Biochemist: The target is UPF0235 protein EU538_03895 from a Thorarchaeota archaeon.

Target sequence: MIDEAIWKGDAGTFVRVVVKTQSREEELIAGVLPRFVEINLHSPARKGKANKELLKRFSDVVGCMMSEIAIASGHKSPEKILLIAGRDAEEIREILLENV

Starting minibinder: SEENADLAESAGKVLIRMADLATEIREAIREHPGADPGQRERLRRFADRMKALIEELFSIVKELNLQ

Predicted starting complex, target first:
Amino acid sequence: MIDEAIWKGDAGTFVRVVVKTQSREEELIAGVLPRFVEINLHSPARKGKANKELLKRFSDVVGCMMSEIAIASGHKSPEKILLIAGRDAEEIREILLENV
Amino acid sequence: SEENADLAESAGKVLIRMADLATEIREAIREHPGADPGQRERLRRFADRMKALIEELFSIVKELNLQ
């Protein structure tokens, strides 16, 4: 029942994202809103291409290893929940805001 | 595989709920400092065990998504 874009769970920080695929926008983070983070991806939403791009670029932005991040929910949906192991929610929020 | 991705999705939803519940337990402990110290400690240890299970579940979800 979490209604926030970024929240701390016991295993790390969760981020609710809404992805736009096949975007021409270069910046990954389009915006940080109260309920979700807007994400631009170049890849199409098929065969896991967008998901691979999301995880790689998101991990680069927040500075974590690929082994520390995964899609927890929403693998086949534009609305996804990511989990980043061991990180603090306010730290992640600050990083994302700096990269809008 | 698509079946592995579907299982990962179901397990991931459980993971999110478990993490939220463990956080609720820790918050409840913090909000009641006057409660019995022994029982507060038992709850803390219970939350620690939940965290270990949550970490294991996260590993399973990650591995399923790689397959």

Structural biologist: All structures and outcomes here are computed predictions, so real binding may differ.

Biochemist: The first trial makes binder swaps A19V and E27R. A19 rests against target F14, while E27 has no steady partner. What happens?

Structural biologist: Predicted affinity is far lower, and the binder cannot be placed reliably. Either swap could be responsible. The starting design remains our template.

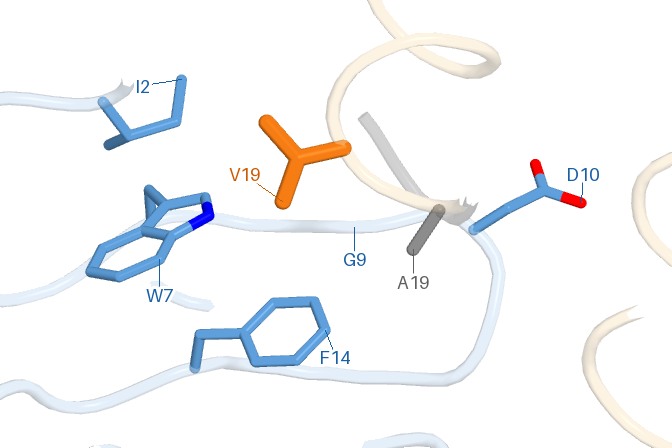
A19V near target G9, D10 and F14, with the old side chain gray, the new one orange and target residues blue. These views use one predicted model apiece and draw its polar contacts as dashes; the text goes by what most predictions agree on, which may be fewer bonds.

Biochemist: What about A22Q, A47K and K51F? A22 and K51 lie against target D10, which A47 only grazes.

Structural biologist: The calculation strongly disfavors them and finds no dependable arrangement. Bulkier side chains may crowd the target's D10 loop.

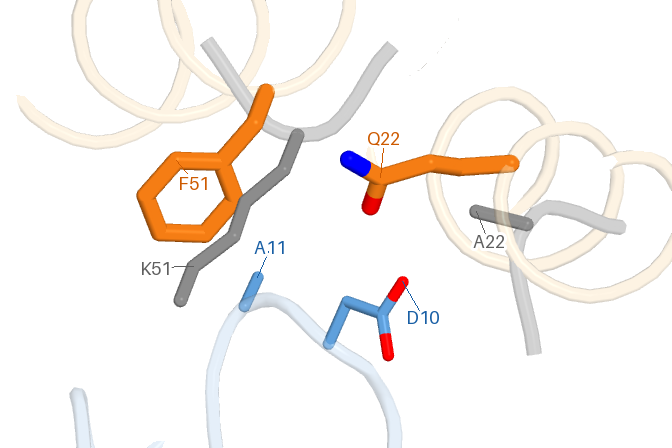
K51F and A22Q beside target D10 and A11.

Biochemist: And A19T with K51G, where the old residues meet target F14 and D10, respectively?

Structural biologist: That pair is predicted to bind worse, with its placement uncertain. Glycine might loosen the binder's second helix.

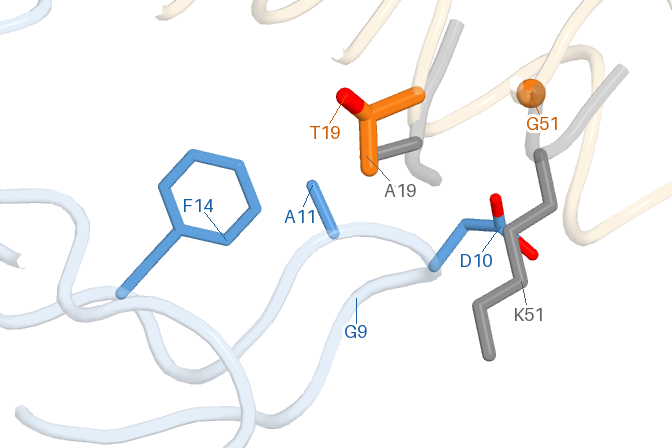
A19T and K51G near target D10 and F14.

Biochemist: Next come T23S, A52V and K62N. T23 brushes target K8, G9 and D10, A52 has no steady contact, and K62 touches target A70 and hydrogen-bonds to the S67 backbone.

Structural biologist: Predicted affinity is much higher, and this becomes the template. N62 hydrogen-bonds to the backbone of target M66 and I69 and leans on S67, while S23 and V52 make little or no contact. Binder N65 also gains a bond to target I71's backbone. Asparagine's short amide probably suits this exposed backbone, though its effect isn't isolated.

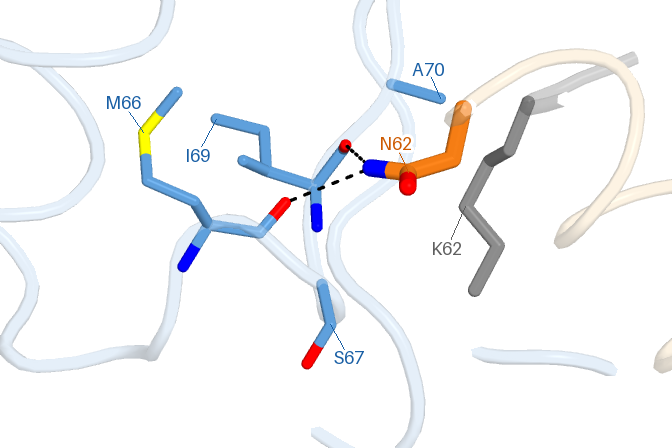
K62N with target M66, S67, I69 and A70.

Biochemist: How do S23K and F58I fare? S23 skims target G9 and D10, and F58 sits against target E68, I69, A70, L83 and A85.

Structural biologist: They are predicted to destabilize the complex greatly. The binder sits differently, and neither new residue holds a contact. Isoleucine may be unable to cover the patch beneath the broad ring.

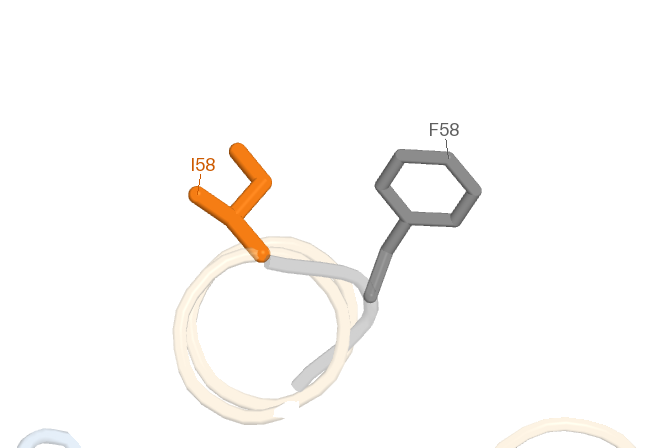
Close-up of binder swap F58I.

Biochemist: What of N62T with N65D? N62 has its two backbone bonds, while N65 touches target L55 and hydrogen-bonds to I71 and H75.

Structural biologist: This variant is predicted to bind far worse. D65 keeps both hydrogen bonds, but T62 hardly reaches the target, suggesting that the bonds lost at 62 matter.

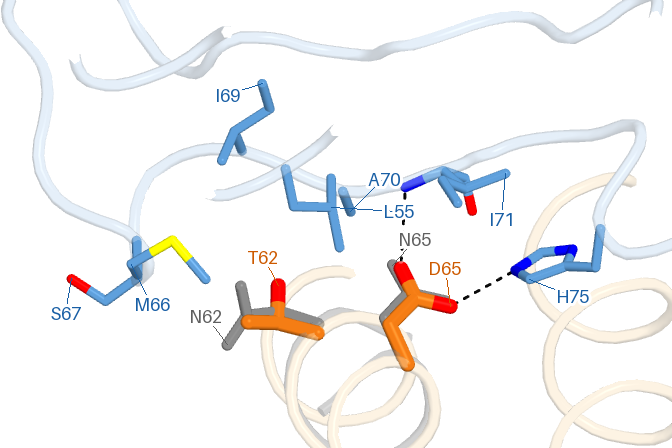
N65D and N62T near target M66, I69, I71 and H75.

Biochemist: Then A5I and Q67Y? A5 lightly touches target H75 and K76, as Q67 does target K52.

Structural biologist: Together they are predicted to be very harmful. No reliable binding geometry emerges, so contacts can't explain why.

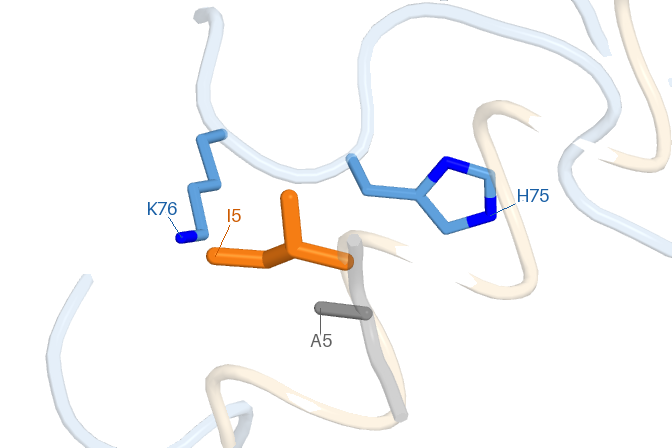
A5I beside target H75 and K76.

Biochemist: Another trial pairs A5M, at that same light contact, with R44Q, where the arginine has no steady partner.

Structural biologist: The calculation favors this pair, and both join the template. M5 nestles against target H75 and K76, while Q44 makes no lasting contact. Methionine's flexible length plausibly fills space that alanine leaves open.

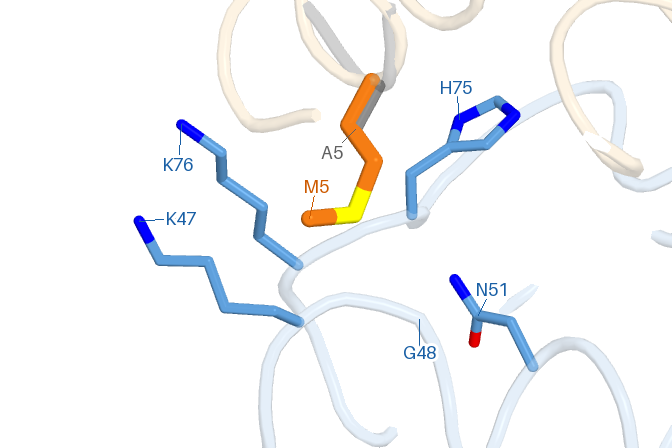
A5M near target N51, H75 and K76.

Biochemist: Consider E2D, G12T and A19H. E2 forms a salt bridge with target K76, G12 grazes target A72, and A19 meets target F14.

Structural biologist: Predicted affinity is much lower, with no trustworthy placement. Crowding at 12 or 19, or aspartate's shorter reach, could contribute.

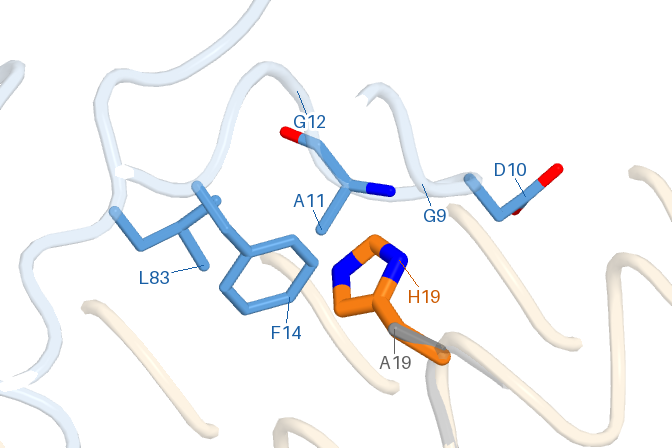
A19H near target D10, F14 and L83.

Biochemist: And F58M with N65S? F58 covers the patch around target A70 and L83, and N65 engages target L55, I71 and H75.

Structural biologist: They are predicted to bind worse. M58 keeps the patch except E68, and S65 keeps only the H75 bond. Binder L66 gains contacts with target K52 and M66, apparently too little to compensate.

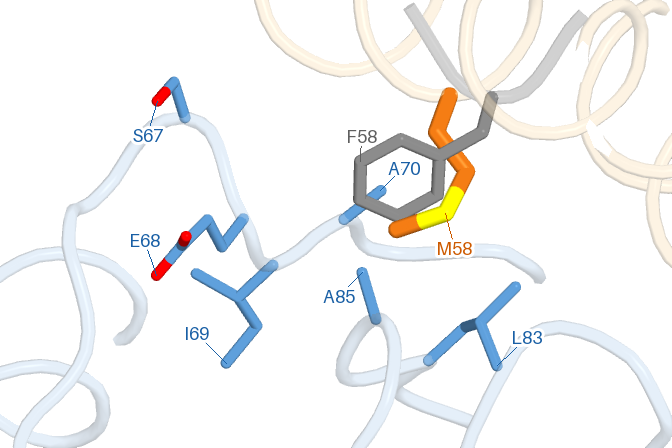
F58M with target E68, A70, L83 and A85.

Biochemist: Now A19V comes with I25L. A19 still rests on target F14, and I25 has no steady contact.

Structural biologist: These are predicted to stabilize the complex, and the template takes both. V19 reaches target G9 and D10 as well as F14, while L25 stays off the interface. Valine probably fills this spot more snugly. Its earlier loss may reflect E27R or the different template.

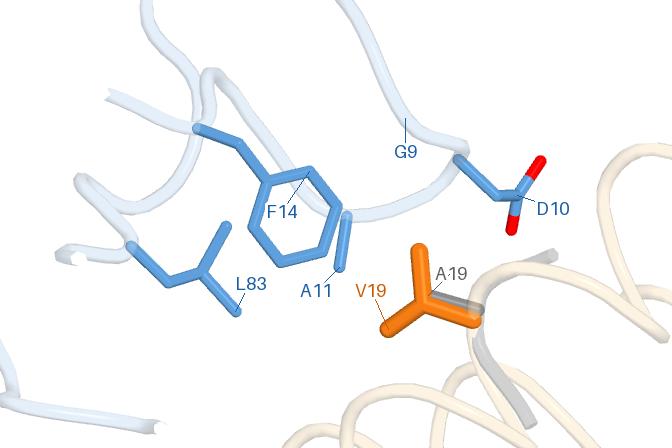
A19V among target G9, D10 and F14.

Biochemist: What follows from E2W, K51Y and I54T? E2 pairs with target K76, while K51 and I54 brush target D10 and A11, respectively.

Structural biologist: The set is heavily disfavored by the calculation, leaving the binder's position unresolved. Tryptophan cannot form the salt bridge, which may be part of the cost.

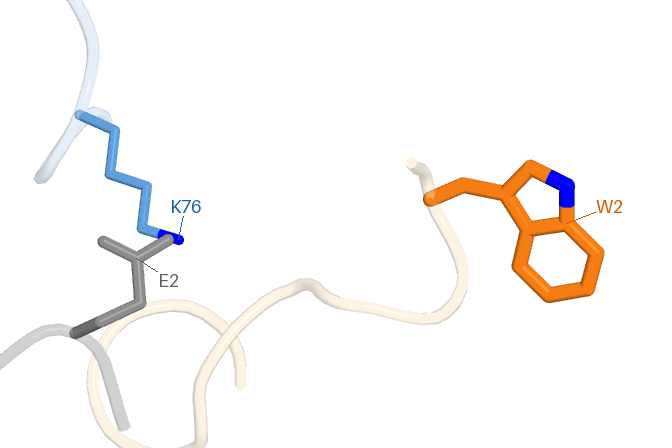
E2W beside target K76.

Biochemist: How about E2Q and N65L? They replace that same glutamate and the asparagine bonded to target I71 and H75.

Structural biologist: Predicted affinity is again far lower, without a credible docking. Glutamine lacks the charge and leucine's side chain cannot hydrogen-bond, so two polar anchors probably weaken together.

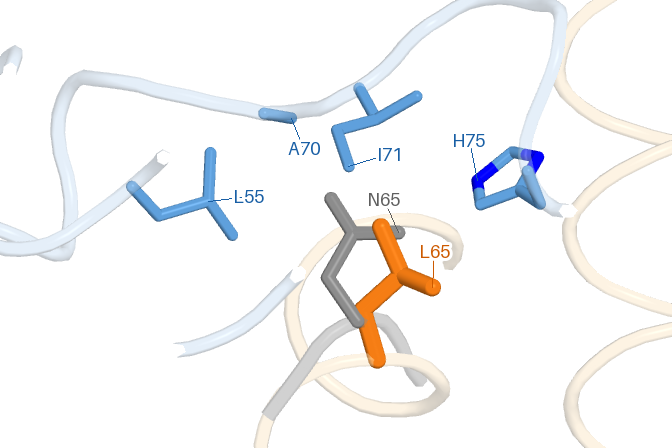
N65L near target L55, I71 and H75.

Biochemist: And E2L with F58M, changing the partner of target K76 and the ring over target A70?

Structural biologist: That combination is predicted to be very harmful. L2 scarcely meets K76, M58 loses target E68 and A70, and binder N62 loses its bond to target I69. New contacts from binder I54 and N65 seem insufficient to offset this.

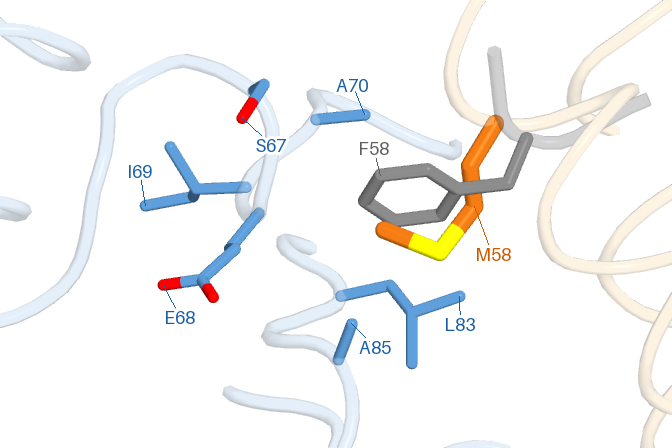
F58M near target I69, A70, L83 and A85.

Biochemist: Take V19A, F58P and N62K. V19 contacts target G9, D10 and F14, F58 covers its patch, and N62 bonds to the target backbone.

Structural biologist: These are predicted to destabilize the complex severely, and no clear binding mode appears. Proline likely distorts the second helix, while the other swaps restore starting residues.

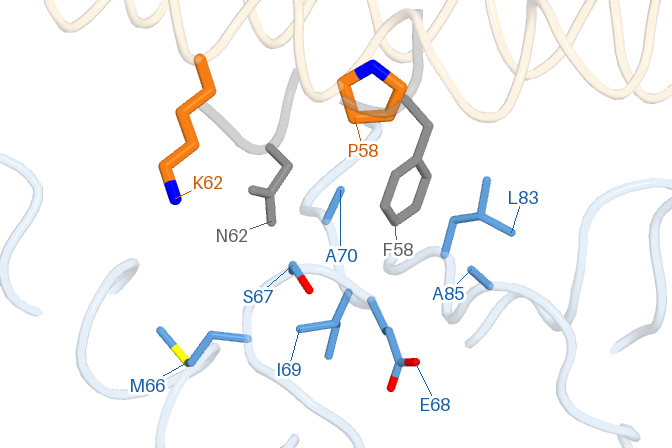
F58P and N62K near target M66, I69, A70 and L83.

Biochemist: What about G12S, V61T and N62T? G12 skims target A72, V61 skims target A70 and I71, and N62 bonds to target M66 and I69.

Structural biologist: The variant is predicted to bind much worse. Its contacts are uncertain, but threonine may again miss asparagine's backbone bonds.

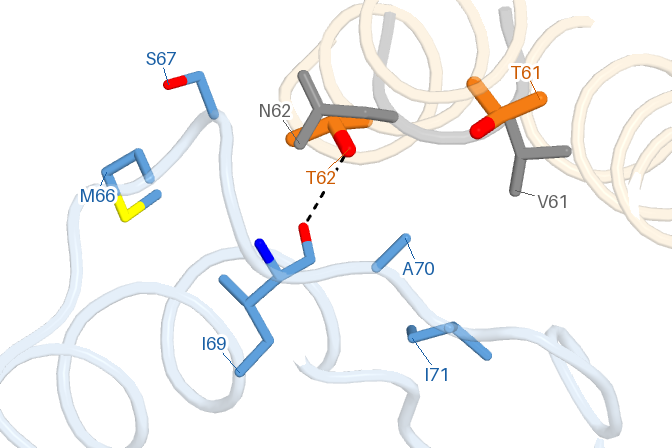
N62T and V61T beside target M66, I69, A70 and I71.

Biochemist: And S23R with N62I? In this template S23 hydrogen-bonds to target D10's backbone, and N62 holds the same two bonds.

Structural biologist: The calculation strongly disfavors them, with no convincing placement. Isoleucine cannot replace the amide's bonds, and arginine may be too large beside the loop.

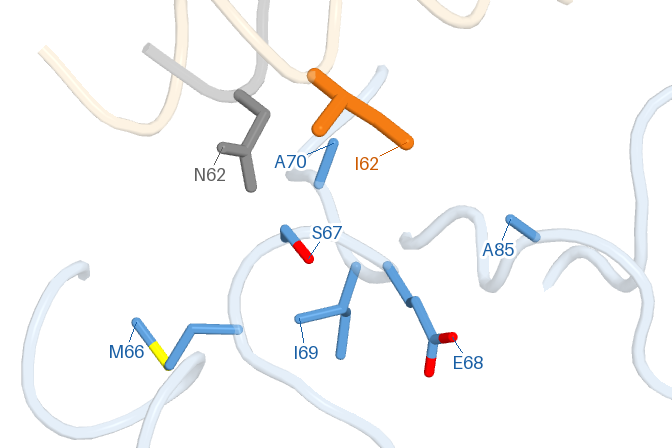
N62I near target M66, S67 and I69.

Biochemist: Which design comes out best overall?

Structural biologist: The template carrying A5M, A19V, T23S, I25L, R44Q, A52V and K62N, whose predicted affinity is far higher than the start's.

Final sequence: SEENMDLAESAGKVLIRMVDLASELREAIREHPGADPGQRERLQRFADRMKVLIEELFSIVNELNLQ

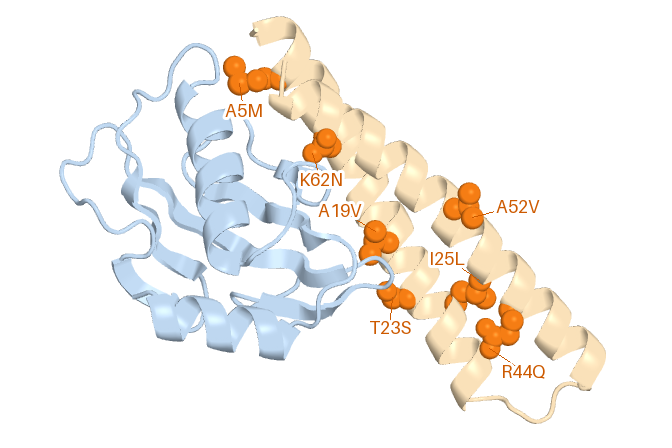
The final complex, with the target pale blue, the binder pale orange and side chains that differ from the start as orange spheres.

Biochemist: So what does this target want from a binder?

Structural biologist: On the binder's second helix, the predictions favor an aromatic F58 over target I69, A70, L83 and A85, and asparagines at 62 and 65 to hydrogen-bond with the target backbone at M66, I69 and I71.

On the first helix, they favor an acidic E2 beside target K76, a flexible methionine at 5, a compact hydrophobic valine at 19 and a small polar serine at 23. Binder D6 and R26 form salt bridges with target K76 and D10, respectively, and binder E9 bonds to target G74 and H75, though no trial varies those three.

The calculation disfavors variants that remove the charge at 2, replace the ring at 58 or either asparagine, enlarge G12, or put bulky residues beside target D10. Because every trial combines swaps, each single-position preference remains an inference.